Designing a nanobody against GrpE

The target is the nucleotide exchange factor GrpE from Desulfobulbales: MASSTYKDIIDDKVAAWQKGLKKLEEQAAKASSDKKAQRRAKLDQLRSKIDNAVIQLHSLDEQEKVDNTMETKDKILQIFNSIDEDFPRYEEQTPYML

The starting nanobody is: QVQLAESGGGLVQAGGSLRLSCAASGRTISFYILGWFRQAPGKERDFVAGISRSGGSTYYADSVKGRFTITRDNYKNTLYLQMDSLKPEDTAVYYCKGMRRPDDGSKTYDVWGQGTLVTVSS

Modelled complex:
């Protein structure tokens, strides 16, 4: 049995966010000129939120090796949900799971 | 691959200040999320501060908020930690960490520096 962390779950989630972000970046590059600046600004905000989430998830993952509690798990899930909620708004389409 | 090297550690009295540097080589840090971590003797490595790729977003552990400031200079390829109002409990080896997340589904890339010792005497 491996020395367990949430590392694999965190890595998978972050990879999904980065793929979703890349798709949104491609859509923003193809937008009409009057919508380009708005889409770019929202994209920058999302990128910054993802960066912050990665920082927080890594801080919790390092602590999880010592403090594997329900509180730590709940914090990780809250971070996941906070970013997942932002993806449907930036696509302006039906909500989806990553 | 990026290689990270910390400097600026040393002995300082409580209430004092230090500025740590983390110089990167091999690749530009502009695509990396960066952070500082610390490890006191006999303890697990703890998060200190993190900074987004653009530098527009920062995050701090509660124990250092208001006293420490993380910054980055992508032109100089260097990460900084300004530490003010130092306390004996800040004594630790400080590590910088680079976090690159590829969008092709491959494994994430984390890189650690070798560490620099900060000792805060009472």
């Amino acid at each position: 049995m491996a020395s367990s962390t949430y590392k694999d779950i965190i890595d998978d989630k972050v990879a999904a966010w980065q793929k979703g972000l890349k798709k949104l970046e491609e859509q923003a590059a193809k937008a009409s000129s009057d919508k380009k600046a708005q889409r770019r600004a929202k994209l920058d905000q999302l990128r910054s939120k993802i960066d912050n989430a990665v920082i927080q998830l890594h801080s919790l993952d390092e602590q999880e090796k010592v403090d594997n509690t329900m509180e730590t798990k709940d914090k990780i899930l809250q971070i996941f949900n906070s970013i997942d909620e932002d993806f449907p708004r930036y696509e302006e389409q039906t909500p989806y799971m990553l | 691959q990026v290689q990270l090297a910390e400097s600026g550690g040393g002995l300082v009295q409580a209430g004092g200040s230090l500025r740590l540097s983390c110089a990167a080589s091999g690749r530009t840090i502009s695509f990396y999320i960066l952070g500082w971590f610390r490890q006191a003797p006999g303890k697990e490595r703890d998060f200190v501060a993190g900074i987004s790729r653009s530098g527009g977003s920062t995050y701090y552990a509660d124990s250092v908020k208001g006293r420490f400031t993380i910054t980055r200079d992508n032109y100089k390829n260097t990460l900084y930690l300004q530490m003010d109002s130092l306390k004996p409990e800040d004594t630790a080896v400080y590590y910088c960490k680079g976090m690159r997340r590829p969008d092709d589904g491959s494994k994430t890339y984390d890189v650690w520096g070798q560490g620099t010792l900060v000792t805060v005497s009472s």

The site is almost entirely helical. One stretch of the target runs from Lys7 to Lys22 and another from Arg47 to Lys65, with hydrophobic Val14, Val54 and Ile55 among many charged and polar residues. All structures and outcomes here are computed predictions, untested by experiment. Substitutions are always in the nanobody, which is numbered sequentially along its chain, and CDR1 to CDR3 are its binding loops.

The first trial makes P102F, K107R and T108P in CDR3. The starting design has no dependable pose, so the old residues have no known partners. The predicted call is enhanced binding, and all three are carried forward as the running best. Pro108 packs on the target's Asp11, Phe102 grazes its Gln18, and Arg107 finds no steady partner. Proline may stiffen the loop usefully, though the credit is shared.

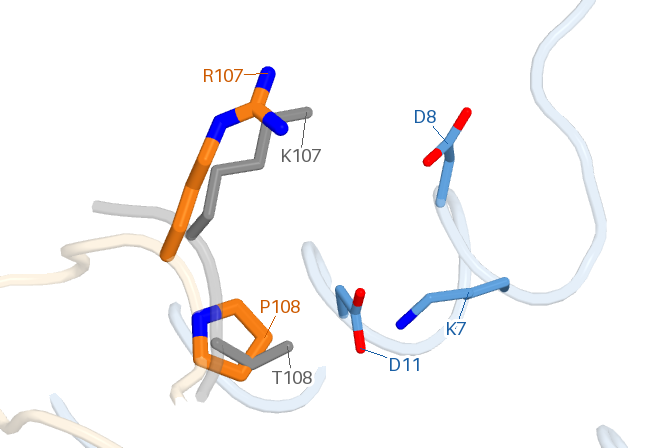
T108P and K107R near the target's Lys7, Asp8 and Asp11, with old side chains gray, new ones orange and target residues blue. Only one of the repeated predictions is pictured each time, with dashes for its possible hydrogen bonds; the discussion ignores those that don't recur across predictions.

Next come S52Y and Y59M in CDR2, with F102N. Ser52 rests on the target's Asp51, Tyr59 on its Ile55 and Gln56, and Phe102 brushes its Gln18. Engineered into the running best, these greatly loosen predicted binding. No reliable pose remains. Crowding at 52 or the lost ring at 59 could be responsible.

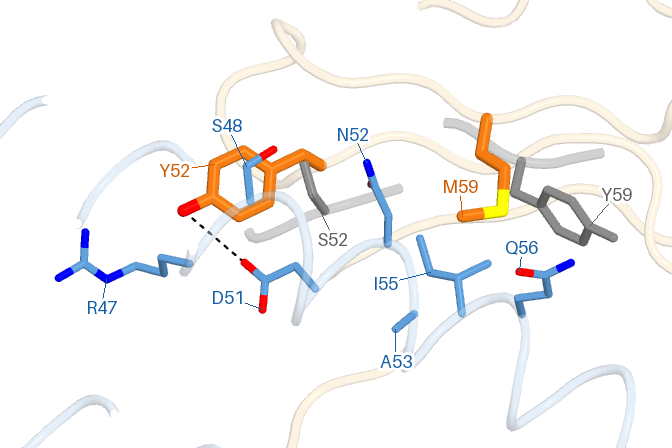
Y59M and S52Y with the target's Asp51, Asn52, Ile55 and Gln56.

I33N changes a CDR1 isoleucine that packs on the target's Asp51, Val54 and Ile55. Predicted affinity falls far below the running best. The model can no longer place the nanobody with confidence. Asparagine is similar in size but polar, so the likely loss is a hydrophobic surface matching the target's valine and isoleucine.

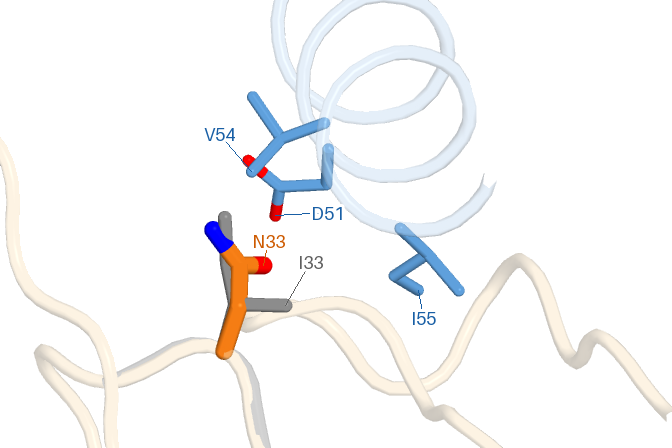
I33N, laid onto the earlier pose, with the target's Asp51, Val54 and Ile55.

R101L replaces a CDR3 arginine that lies on the target's Val14 and Gln18 and hydrogen bonds to its His58. This variant is likely to bind far more avidly, and it becomes the running best. Leucine keeps the packing without the hydrogen bond. The nanobody's Met99 now reaches the target's Val54, while Arg107 packs on its Asp8 and forms a salt bridge with its Asp12. A compact, uncharged side chain probably suits Val14 better and lets the loop settle.

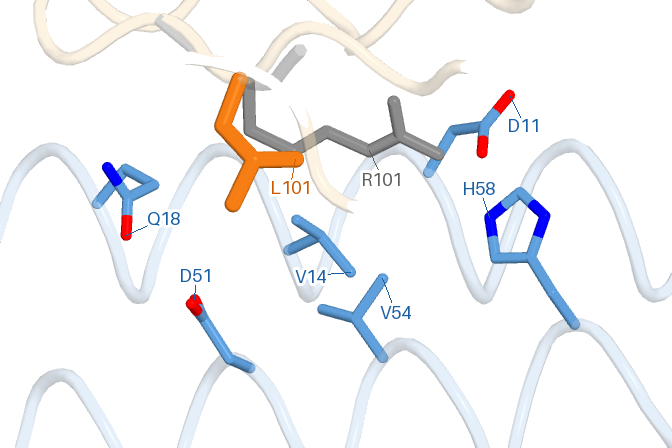
R101L among the target's Val14, Gln18, Val54 and His58.

The next trial combines S57E, Y59S and L101F. Ser57 skims the target's Ser48 and Asn52, Tyr59 covers its Ile55 and Gln56, and Leu101 meets its Val14 and Gln18. The prediction is reduced binding. Glu57 packs on the target's Asn52 and Phe101 adds its Val54, but Ser59 only grazes Ile55. Losing the tyrosine's broad surface may outweigh those gains.

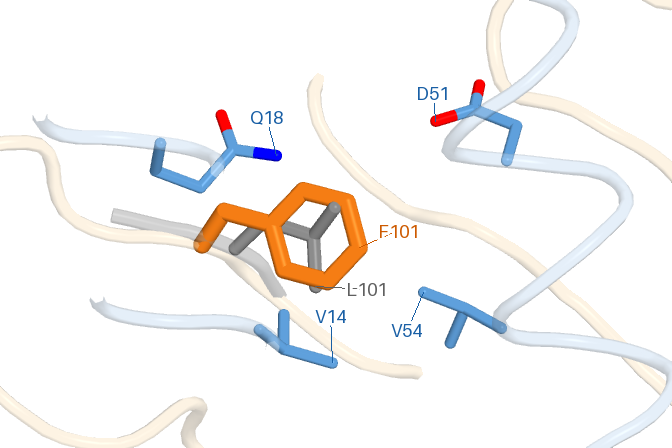
L101F with the target's Val14, Gln18, Asp51 and Val54.

S52Y is now paired with P108I and D110S. Ser52 sits on the target's Asp51, Pro108 packs on its Asp11 and Val14, and Asp110 forms a salt bridge with its Lys7. Together they sharply weaken modelled binding. The pose becomes uncertain, as in the earlier trial containing Tyr52. That casts suspicion on bulk at 52, although removing the proline and the salt bridge could also explain it.

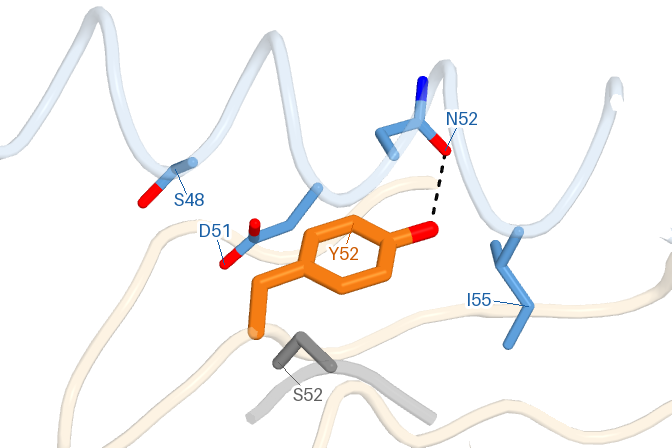
S52Y beside the target's Ser48, Asp51, Asn52 and Ile55.

P108G alone removes the ring that lies on the target's Asp11 and Val14. Computed affinity is diminished versus the running best. Glycine makes no steady contact, and neighboring Arg107 shifts from the target's Asp8 to a salt bridge with its Asp11, also reaching its His58 and nearing its like-charged Lys7. Proline seems to supply both packing and a restraint on the loop.

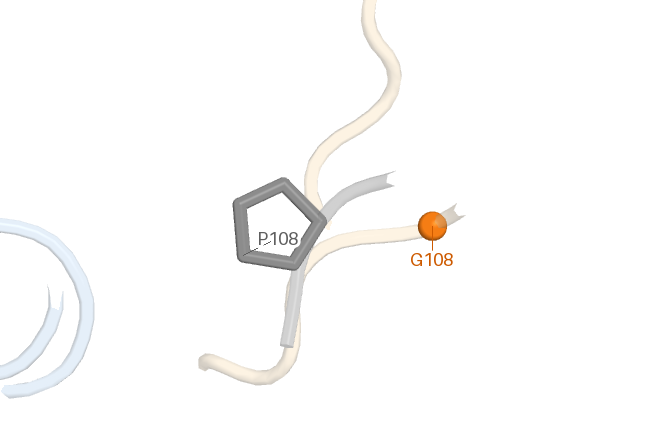
P108G, with the old nanobody laid onto the new pose and no target residue close enough to draw.

Y59W and D103E alter the tyrosine on the target's Ile55 and Gln56 and the CDR3 aspartate that pairs with its Lys22. The variant is expected to bind about as well as the running best, which stays in place. Trp59 packs on the target's Asp51, Asn52 and Ile55 and hydrogen bonds to Asn52. Glu103 still touches Lys22 but loses the salt bridge and approaches the target's negative Glu25. Both may be tolerated, or a gain may cancel a loss.

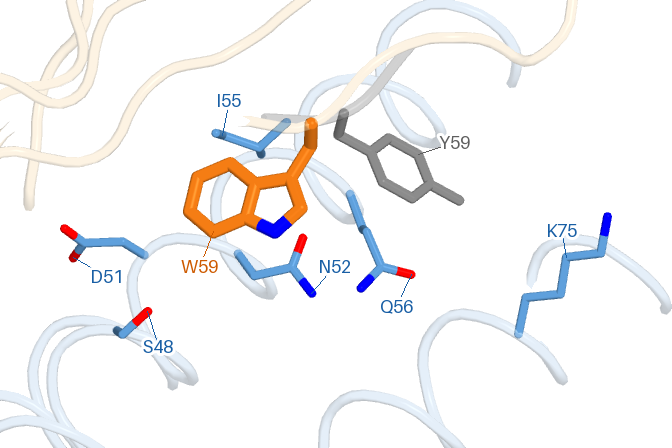
Y59W with the target's Asp51, Asn52, Ile55 and Gln56.

Next are I33L, L101Q and D110E. Ile33 touches the target's Asp51, Val54 and Ile55, Leu101 its Val14 and Gln18, and Asp110 its Lys7. The predicted call is much weaker binding. Leu33 misses Ile55, and Gln101 hydrogen bonds to Gln18 but puts a polar group by Val14. Glu110 keeps its salt bridge and reaches the target's His58, yet comes near its negative Asp11. The new hydrogen bonds apparently cannot offset poorer packing and charge placement.

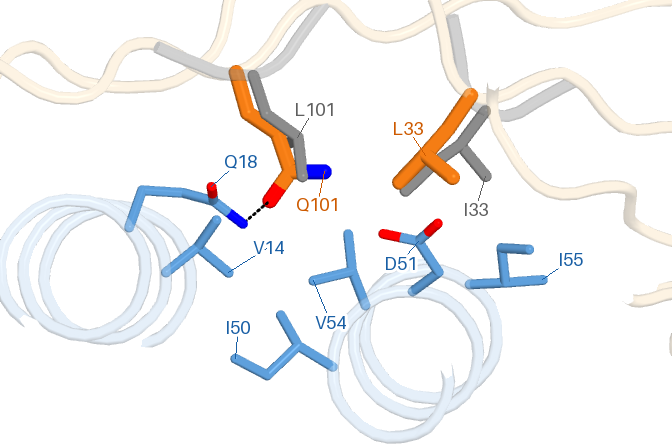
L101Q and I33L with the target's Val14, Gln18, Asp51, Val54 and Ile55.

R53N changes a CDR2 arginine that holds the target's Asp51 through packing, a salt bridge and a backbone hydrogen bond. It also lies against the target's Arg47, despite their like charge. In the running best, this substitution loosens predicted binding. Asn53 hardly reaches Asp51, and the nanobody's Leu101 loses the target's Val14 and Gln18. The arginine may help position more than its own loop.

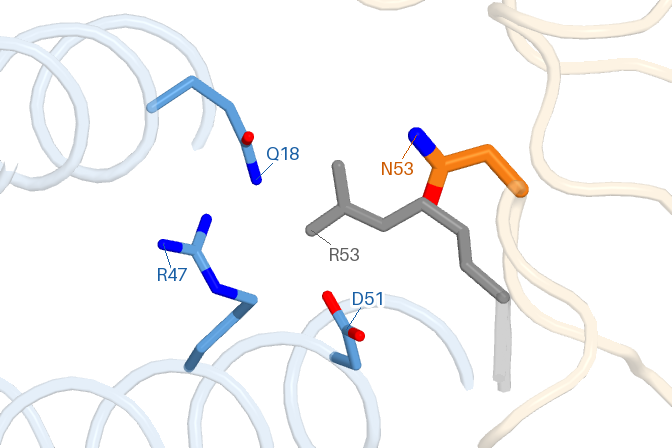
R53N with the target's Gln18, Arg47 and Asp51.

R53H puts histidine in place of the same arginine on the target's Asp51. Expected affinity drops steeply. His53 keeps the backbone hydrogen bond and makes another to Asp51, but the salt bridge and packing are gone. Hydrogen bonding seems a poor replacement for a long, positive side chain.

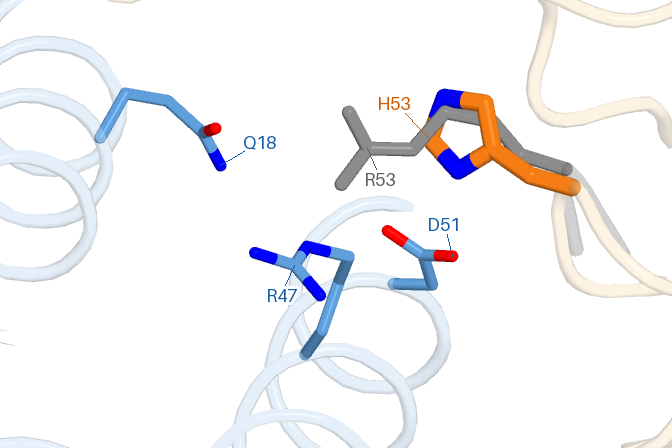
R53H with the target's Gln18, Arg47 and Asp51.

I33L is joined by G50D and I51M in CDR2. Ile33 packs on the target's Asp51, Val54 and Ile55, while the nanobody's Gly50 and Ile51 just brush Ile55. This variant is likely to bind far less avidly. It has no dependable pose. An aspartate beside hydrophobic Ile55 is a plausible cause, though the other substitutions cannot be cleared.

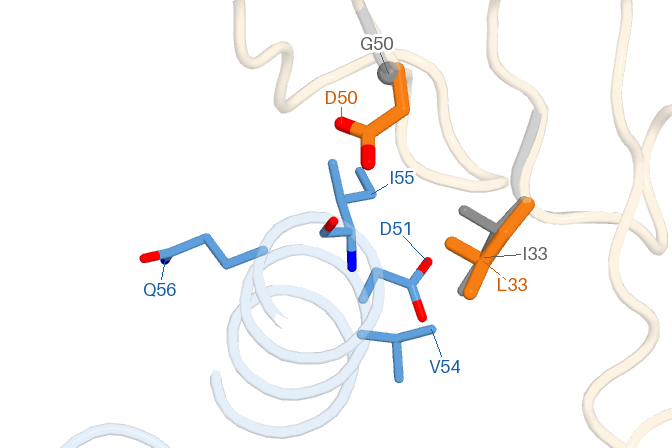
I33L and G50D, laid onto the earlier pose, with the target's Asp51, Val54 and Ile55.

F102Y, G105T and P108S all fall in CDR3. Phe102 grazes the target's Gln18, Gly105 skims its Ala15 and Lys19, and Pro108 lies on its Asp11 and Val14. The model predicts greatly reduced binding. Tyr102 and Thr105 have no steady partners, and Ser108 only brushes the target's His58. The nanobody's Met99, Asp103 and Arg107 also lose packing, which suggests that the loop as a whole has shifted.

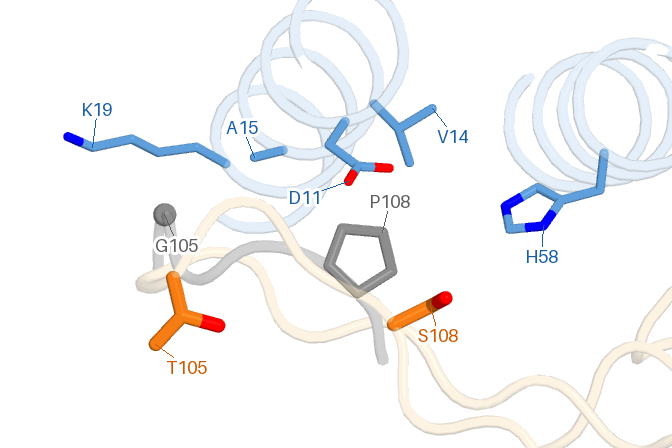
P108S and G105T with the target's Asp11, Val14, Ala15, Lys19 and His58.

M99R and F102L replace the CDR3 methionine on the target's Val54 and His58 and the phenylalanine at the edge of its Gln18. The pair loosens predicted binding considerably. Leu102 still grazes Gln18. Arg99 keeps His58 and forms salt bridges with the target's Asp61 and Glu62, but leaves Val54 and approaches its positive Lys7. The nanobody's Leu101 also trades Val14 for Val54. The new charge probably pulls the loop out of a better hydrophobic fit.

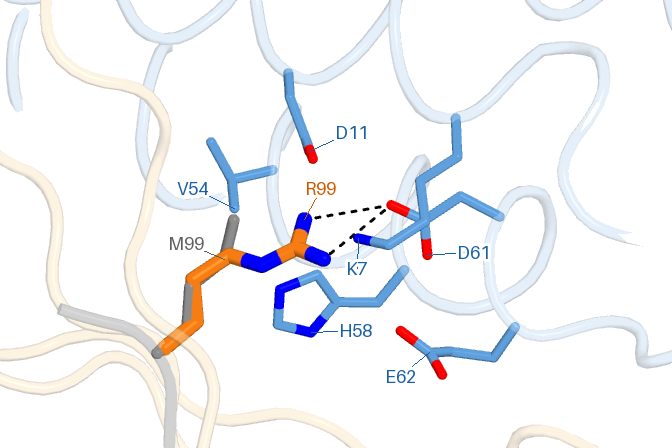
M99R with the target's Lys7, Val54, His58, Asp61 and Glu62.

I51P and S106N change residues in light contact with the target's Ile55 and Ala15, respectively. Computed affinity is far lower than for the running best. No convincing pose emerges. Such marginal contacts do not explain this, but proline may distort the strand leading into CDR2.

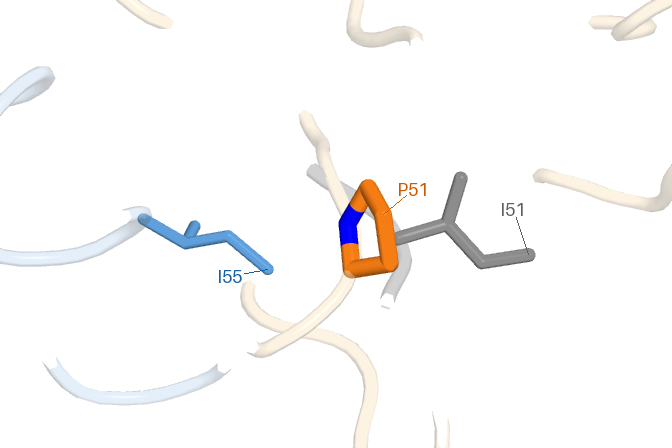
I51P, laid onto the earlier pose, beside the target's Ile55.

R53L tests a hydrophobic residue where arginine meets the target's Arg47 and Asp51. The variant is expected to bind much less avidly. Leu53 scarcely touches Asp51, and the nanobody's Leu101 loses the target's Val14. Asparagine, histidine and leucine all lack arginine's reach and dependable charge, which likely explains their shared decline.

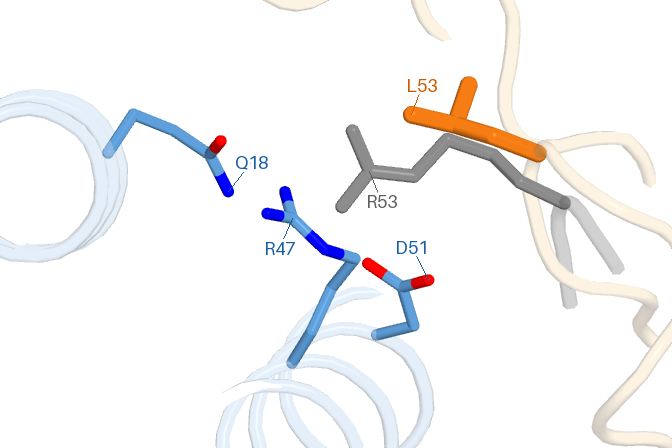
R53L with the target's Gln18, Arg47 and Asp51.

I51L and S57V alter CDR2 residues that skim the target, Ile51 at its Ile55 and Ser57 at its Ser48 and Asn52. The predicted call is enhanced binding, and both enter the running best. Leu51 still only brushes Ile55, Val57 packs on the target's Asn52, and the nanobody's Asp103 gains a hydrogen bond to its Gln18. Valine may fill the edge of the interface better, though neither substitution is tested alone.

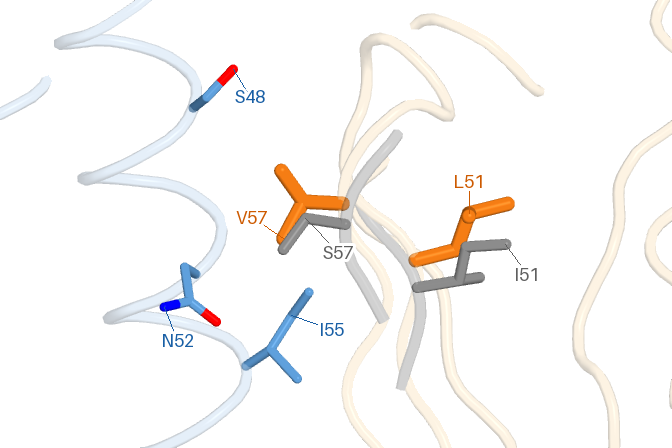
S57V and I51L with the target's Ser48, Asn52 and Ile55.

G105N adds a side chain where CDR3 passes the target's Ala15 and Lys19. Engineered into the running best, it greatly loosens modelled binding. Asn105 makes the same faint contacts, Arg107 gains a salt bridge with the target's Asp11, and Val57 leaves its Asn52. These changes hardly explain so large a drop. The loop may need glycine's backbone freedom, which would also fit the earlier trial containing Thr105.

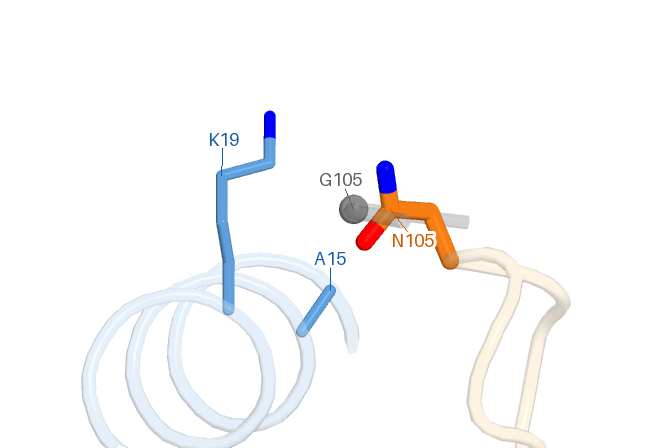
G105N beside the target's Ala15 and Lys19.

The overall best carries I51L, S57V, R101L, P102F, K107R and T108P. It is predicted to bind far better than the start, with moderate confidence in the interface.

Its sequence is: QVQLAESGGGLVQAGGSLRLSCAASGRTISFYILGWFRQAPGKERDFVAGLSRSGGVTYYADSVKGRFTITRDNYKNTLYLQMDSLKPEDTAVYYCKGMRLFDDGSRPYDVWGQGTLVTVSS

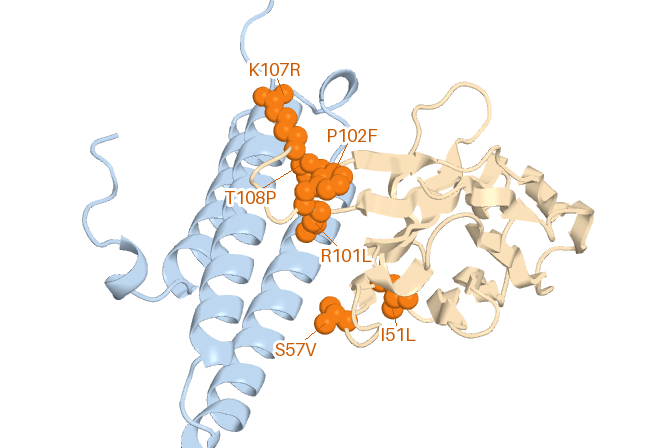
The final complex, with the target pale blue, the nanobody pale orange and side chains that differ from the start as orange spheres.

The predictions favor a hydrophobic center, with the nanobody's Ile33 on the target's Val54 and Ile55, Met99 on its Val54 and His58, and Leu101 on its Val14. A large aromatic at 59 and the unchanged framework residue Phe47 also cover the target's Ile55. Around this center they favor matched charges: Arg53 with the target's Asp51, Asp103 with its Lys22, Arg107 with its Asp8 and Asp12, and Asp110 with its Lys7. CDR3 fares best with proline at 108 and glycine at 105.

The single substitutions argue against asparagine at 33, arginine at 101, and giving up Arg53, Gly105 or Pro108. Less certainly, the combined trials warn against charge at 50 or 99, proline at 51, bulk at 52 and a small residue at 59. In these predictions, a new hydrogen bond or salt bridge seldom pays for disturbed packing or loop shape.